# Mutating an antibody Fv against a head-tail connector protein

The target was the head-tail connector protein of Carnobacterium maltaromaticum.

Target sequence: MGEKDLERIKNYVKVDHDFDDDLLQEQYELAEQEIIDSVDRKADINEMREIKQFNYAALILTKHFYDNRGVVSSQNMLKISHSYATLVQKIRGLWYVDH

Starting Fv, numbered sequentially along each chain: VH: EVQLVQSGAEVKKPGSSVKVSCKASGYTFTKYIINWVRQAPGQGLEWMGEIIPGTGLTFYAQKFQGRVTITADKSTSTAYMELSSLRSEDTAVYYCARAMPMTYGSGDLVYWGQGTTVTVSS VL: DIQMTQSPSSLSASVGDRVTITCRISENIFDFLAWYQQKPGKAPKLLIYAADNLADGVPSRFSGSGSGTDFTLTISSLQPEDFATYYCQHYATAPYTFGQGTKLEIK

Folding the sequences together gives this model.
């Protein structure tokens, strides 16, 4: 993940300091993997990253992880917004046009 | 040259349904999202729904959920929008539109059909 | 649903004026915002996509700016053919809501 990607993540999550840079990077990578697991576990991440909705879903999920970083993990995934769920559904529809 | 050509104007009675067609040409139909947008007289643009023709997946605005059905026929490269239980407030121009070629189906609507006027009157 | 507030609703201006139209969105939509121009009896025309990218064939006097929740369309020197209605639209997640429109009229 490049510097432009981290700056984009921090801007979306509204973090104006550098203390959590490593955490945000890890959370974004986790978010990407979570979306891939929901769509197609065998998907090439570089192909998935060409779908704009995938990149946006990764930001939403990263913000969710960051905002809830002190919450007990078992319920964390259950509170993701309906907008995220709709977006994952759309990503699945787009992905399977050619796959 | 990308073109979206829509079916002609319709006059309908309340309670009936209308099905508007949108024939696409000049591109690979299955790879780009088709959106449906309407505009009542003197009013703004209202997004109704979309279809990914390659998979048949649809999304609808909640306002139209249960009354709108969007379909695509890959063999004729034609999308359809059917609106049922018509009311006078459904009087509008109905547009189909295709998104930008970047990534599968952004909402940036580059190519628009000419519009289909649907008038609902008793 | 994501709420959109476009302002002003109408605007009177003269040829040569610099005009700005704003769109405020209730959620952070990153750069998933488009601007359209519509003339009476015509389909809308895409002007700007991804907040600040000029669509093909659109004159360079049009520009977009902003990210997140606040977006602006600017016409640097108004021309006679620019008198039309302008709409913003987000396309972050369905439904892809339009702003209510800004009617730009000749003064």
């Amino acid at each position: 993940m490049g510097e432009k990607d981290l700056e984009r993540i921090k801007n979306y999550v509204k973090v104006d300091h550098d203390f959590d840079d490593d955490l945000l990077q890890e959370q974004y990578e986790l978010a990407e993997q979570e979306i891939i697991d929901s769509v197609d576990r065998k998907a090439d991440i570089n192909e998935m990253r060409e779908i704009k909705q995938f990149n946006y879903a990764a930001l939403i999920l990263t913000k969710h992880f960051y905002d809830n970083r002190g919450v007990v993990s078992s319920q964390n995934m259950l509170k993701i917004s309906h907008s995220y769920a709709t977006l994952v559904q759309k990503i699945r529809g787009l992905w399977y046009v050619d796959h | 040259e990308v073109q979206l050509v829509q079916s002609g104007a319709e006059v309908k009675k309340p309670g009936s349904s209308v099905k508007v067609s949108c024939k696409a040409s000049g591109y690979t139909f299955t790879k780009y999202i088709i959106n449906w947008v309407r505009q009542a007289p003197g009013q703004g643009l209202e997004w109704m729904g979309e279809i990914i023709p390659g998979t048949g997946l649809t999304f609808y605005a909640q306002k139209f959920q249960g009354r709108v059905t969007i379909t695509a026929d890959k063999s004729t490269s034609t999308a359809y929008m059917e609106l049922s239980s018509l009311r006078s407030e459904d009087t509008a121009v109905y547009y189909c539109a295709r998104a930008m070629p970047m990534t599968y189906g952004s909402g940036d609507l580059v190519y628009w059909g000419q519009g289909t006027t649907v008038t609902v009157s008793s | 649903d994501i709420q959109m507030t476009q302002s002003p609703s109408s605007l009177s201006a003269s040829v040569g004026d610099r005009v700005t139209i704003t769109c405020r969105i209730s959620e952070n939509i990153f750069d998933f915002l488009a601007w359209y121009q519509q003339k009476p009896g015509k389909a809308p025309k895409l002007l700007i996509y991804a907040a600040d990218n000029l669509a093909d064939g659109v004159p360079s006097r049009f520009s977009g700016s902003g990210s997140g929740t606040d977006f602006t369309l600017t016409i640097s020197s108004l021309q006679p053919e620019d008198f039309a209605t302008y709409y913003c639209q987000h396309y972050a997640t369905a439904p892809y809501t339009f702003g209510q429109g800004t009617k730009l009229e000749i003064k």

All structures were modeled, and every binding effect is a prediction drawn from them rather than a measurement.

## 1. Heavy D108→N

The heavy D108→N mutant's predicted grip on the target was looser than the parent's. This CDR-H3 aspartate had no stable target contact, and the mutant could not be placed reliably, so contacts did not explain the cost of removing its charge.

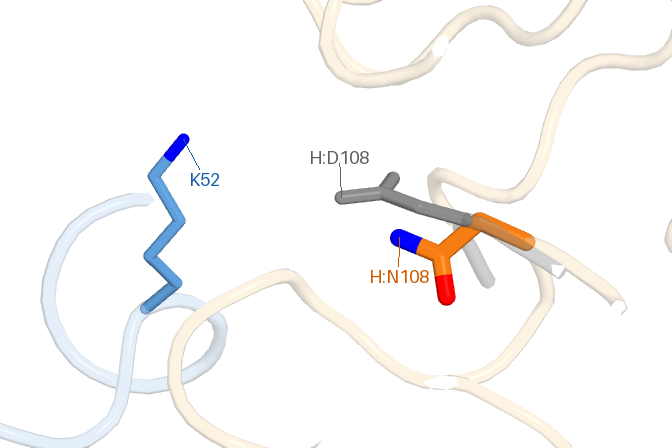
Heavy D108→N near target K52, with the old side chain gray, the new one orange and the target blue. Here and below, any dashes link polar atoms that lie close in one sampled model; only those that persist from model to model count as bonds in the text.

## 2. Heavy I52→V/T103→Y

Heavy I52→V/T103→Y gave a large loss of predicted affinity. Heavy I52 in CDR-H2 had rested on target G93 and L94, and heavy T103 in CDR-H3 on target K52. No dependable binding mode emerged, and this mutant alone could not separate the two mutations.

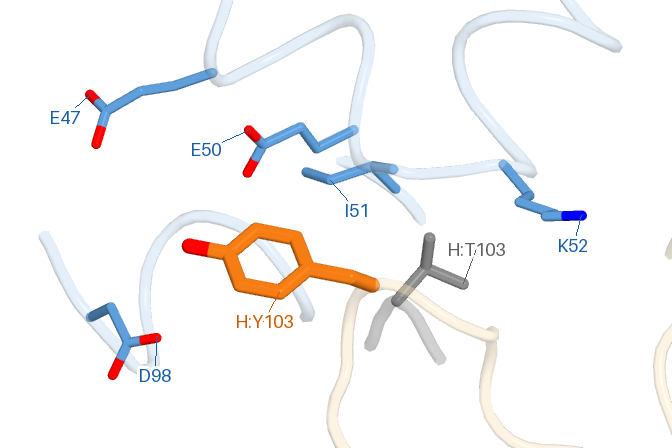
Heavy T103→Y with target E47, E50, I51, K52 and D98.

## 3. Heavy E50→V

The expected effect of heavy E50→V on affinity was strongly detrimental. The CDR-H2 glutamate had formed a salt bridge with target K90. The mutant's placement was uncertain, but valine would presumably leave that lysine without its countercharge.

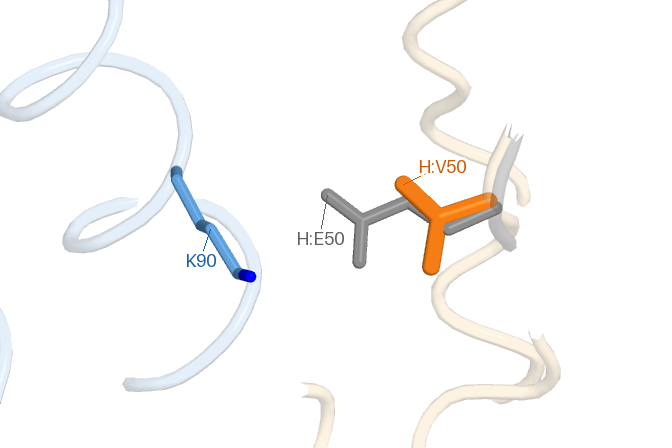
Heavy E50→V, overlaid on the parent's pose, with target K90.

## 4. Heavy Y104→F

Heavy Y104→F was predicted to strongly disfavor complex formation. The CDR-H3 tyrosine had lain against target I51, whereas the mutant had no convincing pose. Only a hydroxyl was removed, and that packing contact did not account for so large a loss.

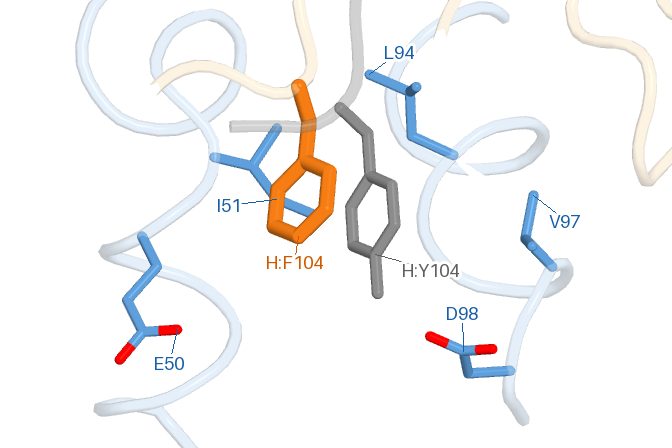
Heavy Y104→F with target E50, I51, L94, V97 and D98.

## 5. Heavy E50→D

Heavy E50→D greatly destabilized the modeled complex. Aspartate kept the negative charge but was one methylene shorter, and no reliable pose was found. The salt bridge to target K90 therefore seemed to need reach as well as charge.

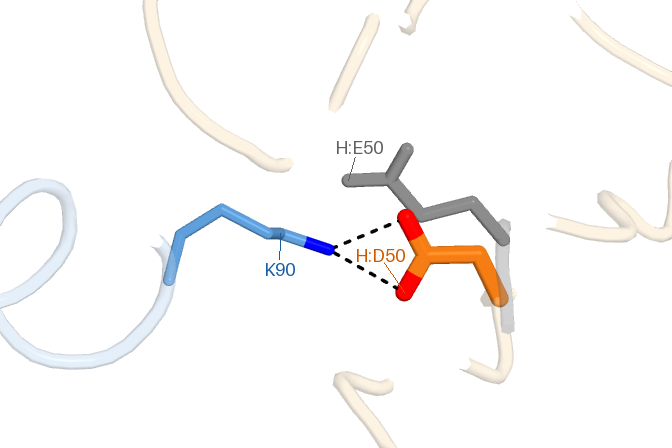
Heavy E50→D with target K90.

## 6. Heavy E50→N

Against the parent, heavy E50→N was judged far worse in predicted binding. Short, neutral asparagine could not replace the salt bridge to target K90, and the mutant's orientation was unresolved. Together with valine and aspartate, it suggested a specific need for glutamate.

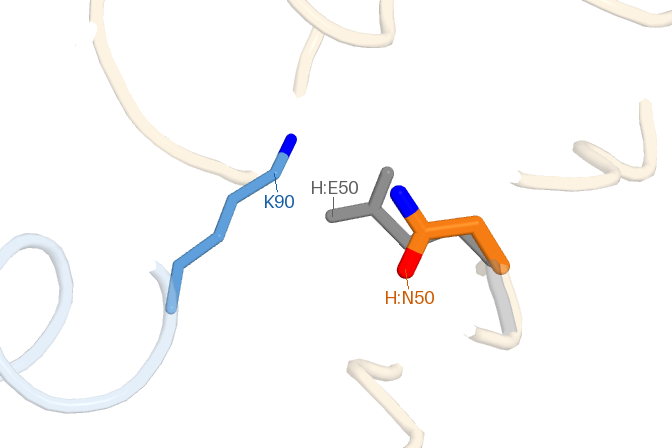
Heavy E50→N, superimposed on the parent's pose, beside target K90.

## 7. Heavy T55→Y

The heavy T55→Y mutant's computed grip was about as tight as before, so the parent stayed. The CDR-H2 threonine had hydrogen-bonded to the backbone of target G93 and packed against target G93, Y96 and V97. Tyrosine kept only the packing with G93 and Y96.

Elsewhere, heavy I33 left target L94 and heavy T103 left target K52, while heavy M102 reached target L94 and V97 and light D31 formed a salt bridge with target K52. These shifts may have balanced out.

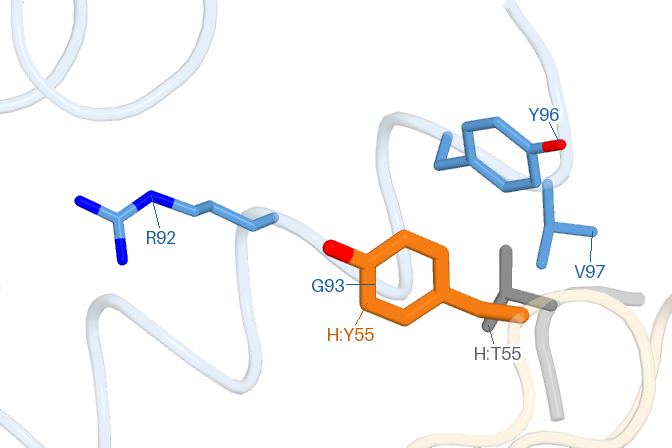
Heavy T55→Y with target R92, G93, Y96 and V97.

## 8. Heavy L57→R/G105→I

Heavy L57→R/G105→I brought a steep drop in predicted affinity. Heavy L57 in CDR-H2 had covered target G93, and the backbone of heavy G105 in CDR-H3 had hydrogen-bonded to target Q53. The mutant could not be positioned with confidence. Either charge at a packing site or bulk in place of a flexible glycine could have been responsible.

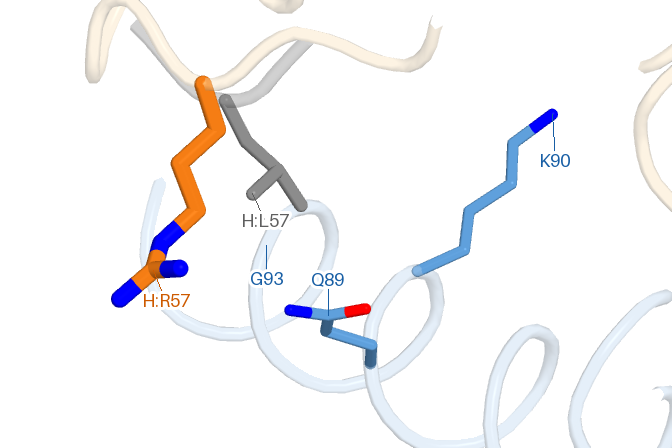
Heavy L57→R, overlaid on the parent's pose, with target Q89, K90 and G93.

## 9. Heavy S106→D

Essentially no effect on affinity was expected from heavy S106→D, and it was not kept. The CDR-H3 serine had only grazed target Q53. Aspartate found no lasting partner, and heavy T103 slipped off target K52. The added charge apparently had little to interact with.

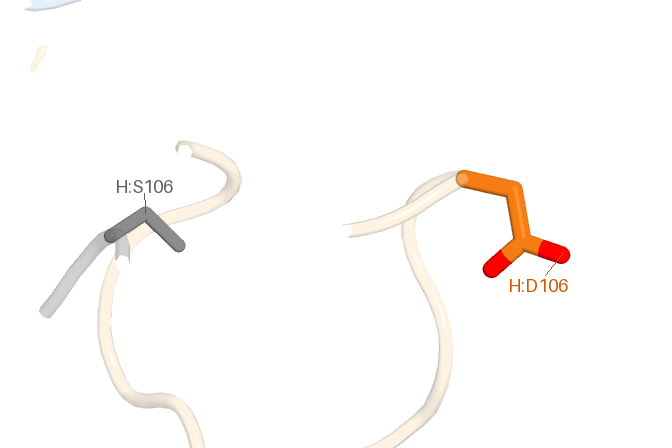
Heavy S106→D, with the parent overlaid on the new pose and no target residue close enough to draw.

## 10. Heavy Y104→D/light T93→F

By prediction, heavy Y104→D/light T93→F disfavored complex formation. Heavy Y104 had contacted target I51, and light T93 in CDR-L3 had sat against target Y56, S83 and L87. No trustworthy pose remained. Loss of the heavy-chain ring or crowding by the new light-chain ring were both plausible causes.

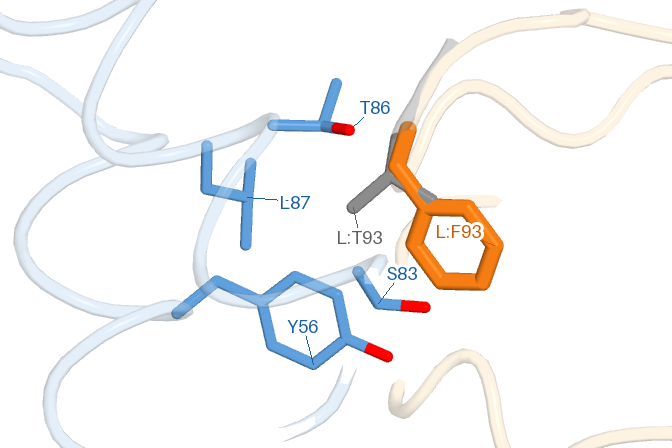
Light T93→F with target Y56, S83, T86 and L87.

## 11. Heavy T103→Y

Heavy T103→Y left the modeled complex about as stable as before and was not adopted. Tyrosine traded threonine's contact with target K52 for packing against target E50 and I51. Since it was tolerated alone, the loss in mutant 2 probably came from shortening heavy I52, or from the combination.

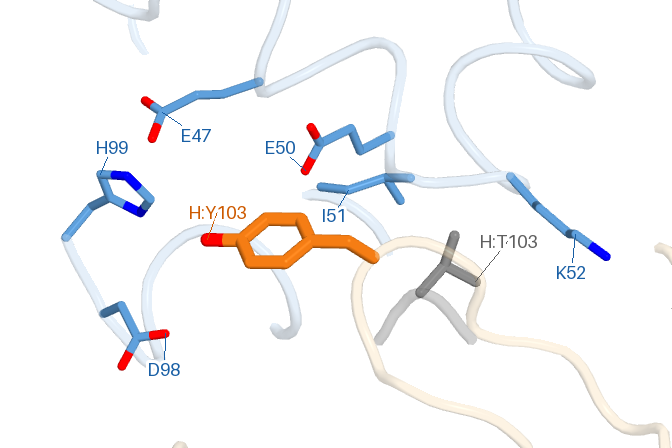
Heavy T103→Y with target E47, E50, I51, K52, D98 and H99.

## 12. Heavy S106→P

Compared with the parent, heavy S106→P was judged a far worse binder in the model. Serine's faint contact with target Q53 seemed too minor to explain this, and the mutant had no well-defined pose. Because aspartate had been tolerated, proline's rigid backbone and missing amide hydrogen may have distorted CDR-H3.

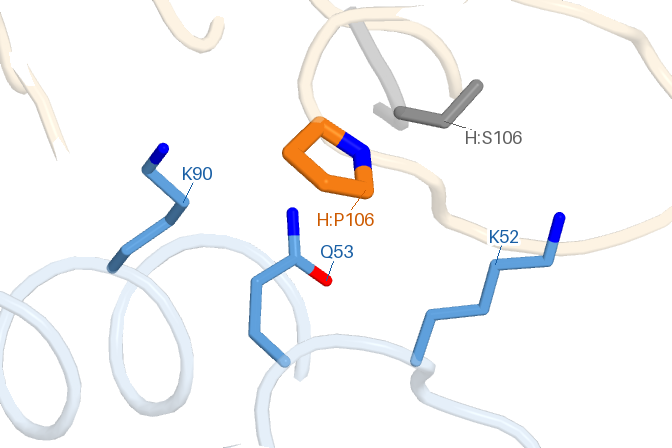
Heavy S106→P with target K52, Q53 and K90.

## 13. Heavy M102→K/T103→Q

The heavy M102→K/T103→Q mutant's predicted grip was tighter, and it became the parent. Both original CDR-H3 residues had leaned on target K52. Heavy K102 now packed against target I51 and made a backbone-to-backbone hydrogen bond with target K52, while heavy Q103 just brushed target E50 and K52.

Light D31 also gained a salt bridge to target K52. That bridge had appeared in mutant 7 without net benefit, so the new CDR-H3 contacts may have mattered too. Neither mutation was tested alone.

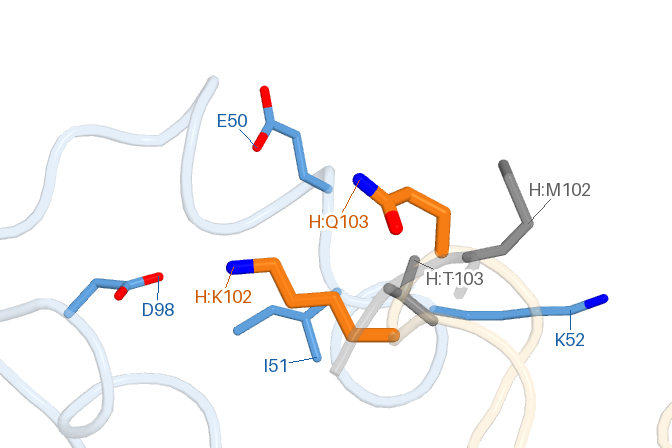
Heavy M102→K/T103→Q, with the parent overlaid on the new pose, near target E50, I51, K52 and D98.

## 14. Heavy T55→V

Heavy T55→V gave rough parity in predicted affinity, and threonine was retained. Similarly shaped valine preserved the packing against target G93, Y96 and V97 but lost the hydrogen bond to the G93 backbone. As with tyrosine, that bond appeared dispensable.

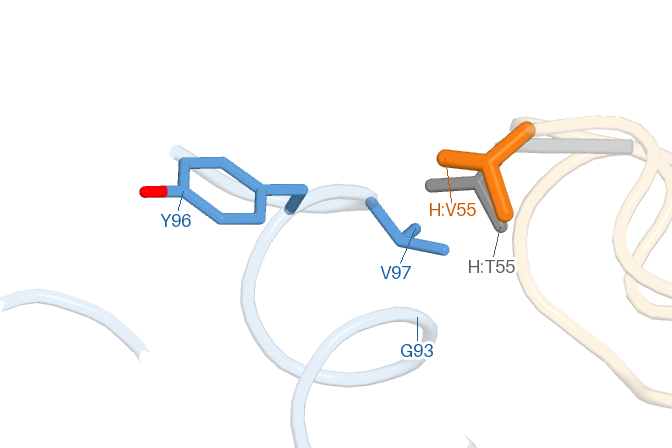
Heavy T55→V with target G93, Y96 and V97.

## 15. Light T93→I

The expected effect of light T93→I on affinity was beneficial, and the mutation was carried forward. In the parent, threonine touched target S83 and L87. Isoleucine kept both and also reached target Y56 and T86. A slightly larger, nonpolar side chain, still branched at the beta carbon, probably filled this helical patch better.

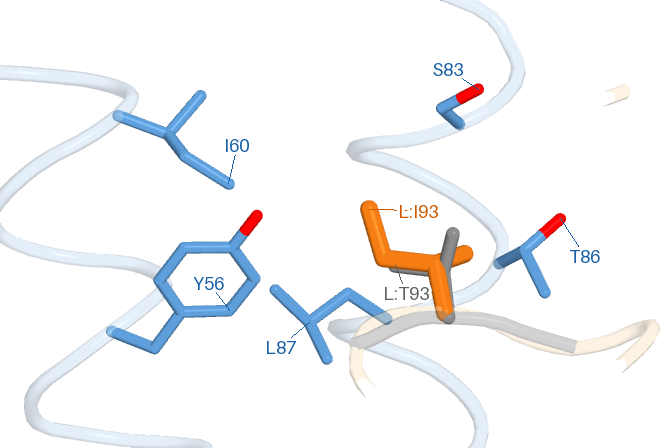
Light T93→I with target Y56, I60, S83, T86 and L87.

## 16. Heavy I33→V

Heavy I33→V was predicted to favor complex formation and joined the parent. The CDR-H1 isoleucine had packed against target L94, whereas valine only skimmed target K90 and L94. However, heavy E50 and I52 gained packing against target K90, and heavy S106 against target L94. Trimming a methyl group may have let these neighbors settle closer.

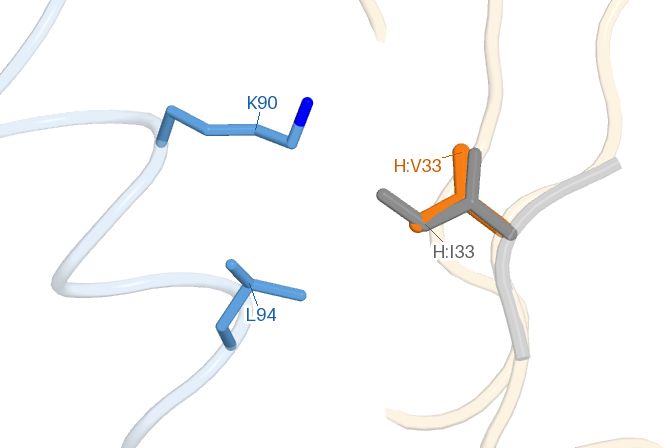
Heavy I33→V with target K90 and L94.

## 17. Light D31→V/Y91→K

Light D31→V/Y91→K severely destabilized the modeled complex. In CDR-L1, valine gave up the salt bridge to target K52 and made no stable contact. In CDR-L3, a tyrosine grazing target Q53 became a lysine grazing target K52.

The salt bridge from heavy K31 to target D98 also disappeared, as did the packing of heavy E50 and I52 against target K90. New contacts did not compensate: heavy L57 with target Q89, heavy P101 with target L94, and a salt bridge from heavy K102 to target E50. Removing an acid and adding a base near target K52 was plausibly unfavorable, though neither mutation was isolated.

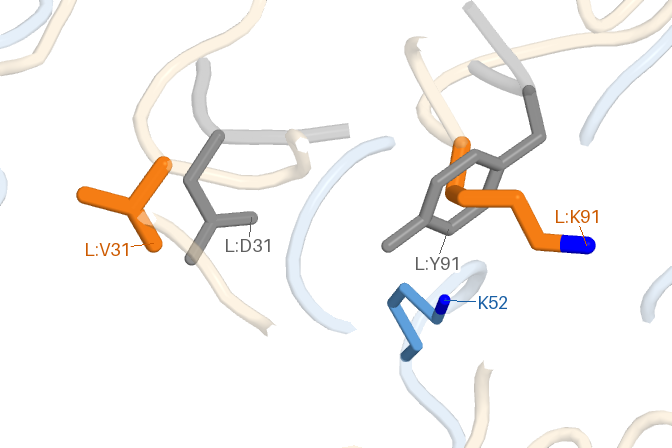
Light D31→V/Y91→K with target K52.

## 18. Light F32→K

Set against the parent, light F32→K was judged far worse in computed binding. The CDR-L1 ring had lain on target K52 and Y56. Lysine instead hydrogen-bonded to target N55 and the target K52 backbone.

Heavy S106 and G107 gained backbone hydrogen bonds to target K52, and heavy S106 also bonded to target K90. Meanwhile, heavy E50 and I52 lost packing against target K90, and heavy T55 against target Y96. The added polar contacts apparently could not replace close packing.

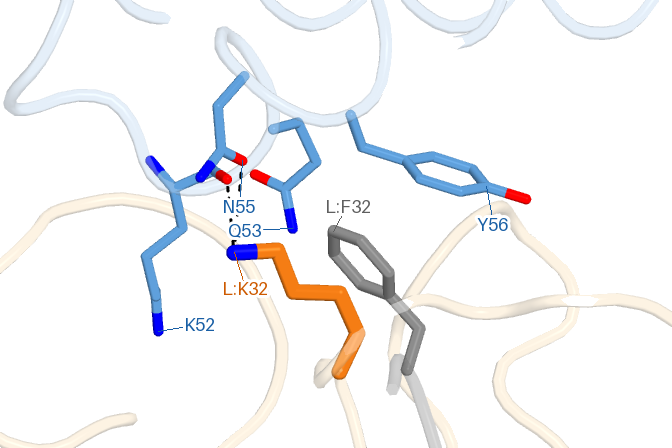
Light F32→K with target K52, Q53, N55 and Y56.

## Final design

The best design was mutant 16, carrying heavy I33→V/M102→K/T103→Q and light T93→I. Its predicted binding was far better than the starting Fv's, and its interface was modeled with confidence.

Final sequence: VH: EVQLVQSGAEVKKPGSSVKVSCKASGYTFTKYVINWVRQAPGQGLEWMGEIIPGTGLTFYAQKFQGRVTITADKSTSTAYMELSSLRSEDTAVYYCARAMPKQYGSGDLVYWGQGTTVTVSS VL: DIQMTQSPSSLSASVGDRVTITCRISENIFDFLAWYQQKPGKAPKLLIYAADNLADGVPSRFSGSGSGTDFTLTISSLQPEDFATYYCQHYAIAPYTFGQGTKLEIK

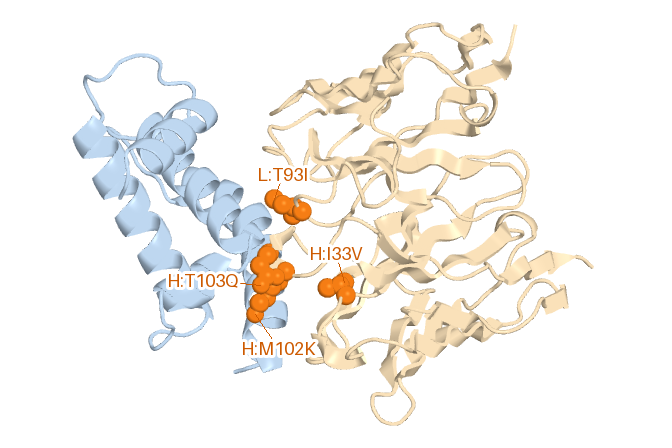
The final complex, with the target pale blue, the binder pale orange and the mutated side chains as orange spheres.

## What the target wanted

The predictions favored acidic partners for two target lysines. Target K90 paired with heavy E50, where no tested substitute served, and hydrogen-bonded to light Y96. Target K52 paired with light D31. In turn, target D98 formed salt bridges with heavy K31 and K102 in the final model.

Around target Y56, the favored design used aromatic light F30 and F32 and a branched aliphatic residue at light 93. Along the target helix from T86 to V97, it packed heavy I52, T55, L57 and F59, with the smaller valine preferred at heavy 33. In CDR-H3, lysine and glutamine were favored as a pair at heavy 102 and 103. Heavy 55 and 103 tolerated some variety.

The predictions argued against shortening or neutralizing heavy E50, neutralizing heavy D108, replacing heavy Y104 and putting proline at heavy 106. They also disfavored designs that traded light-chain aromatics for lysine near target K52.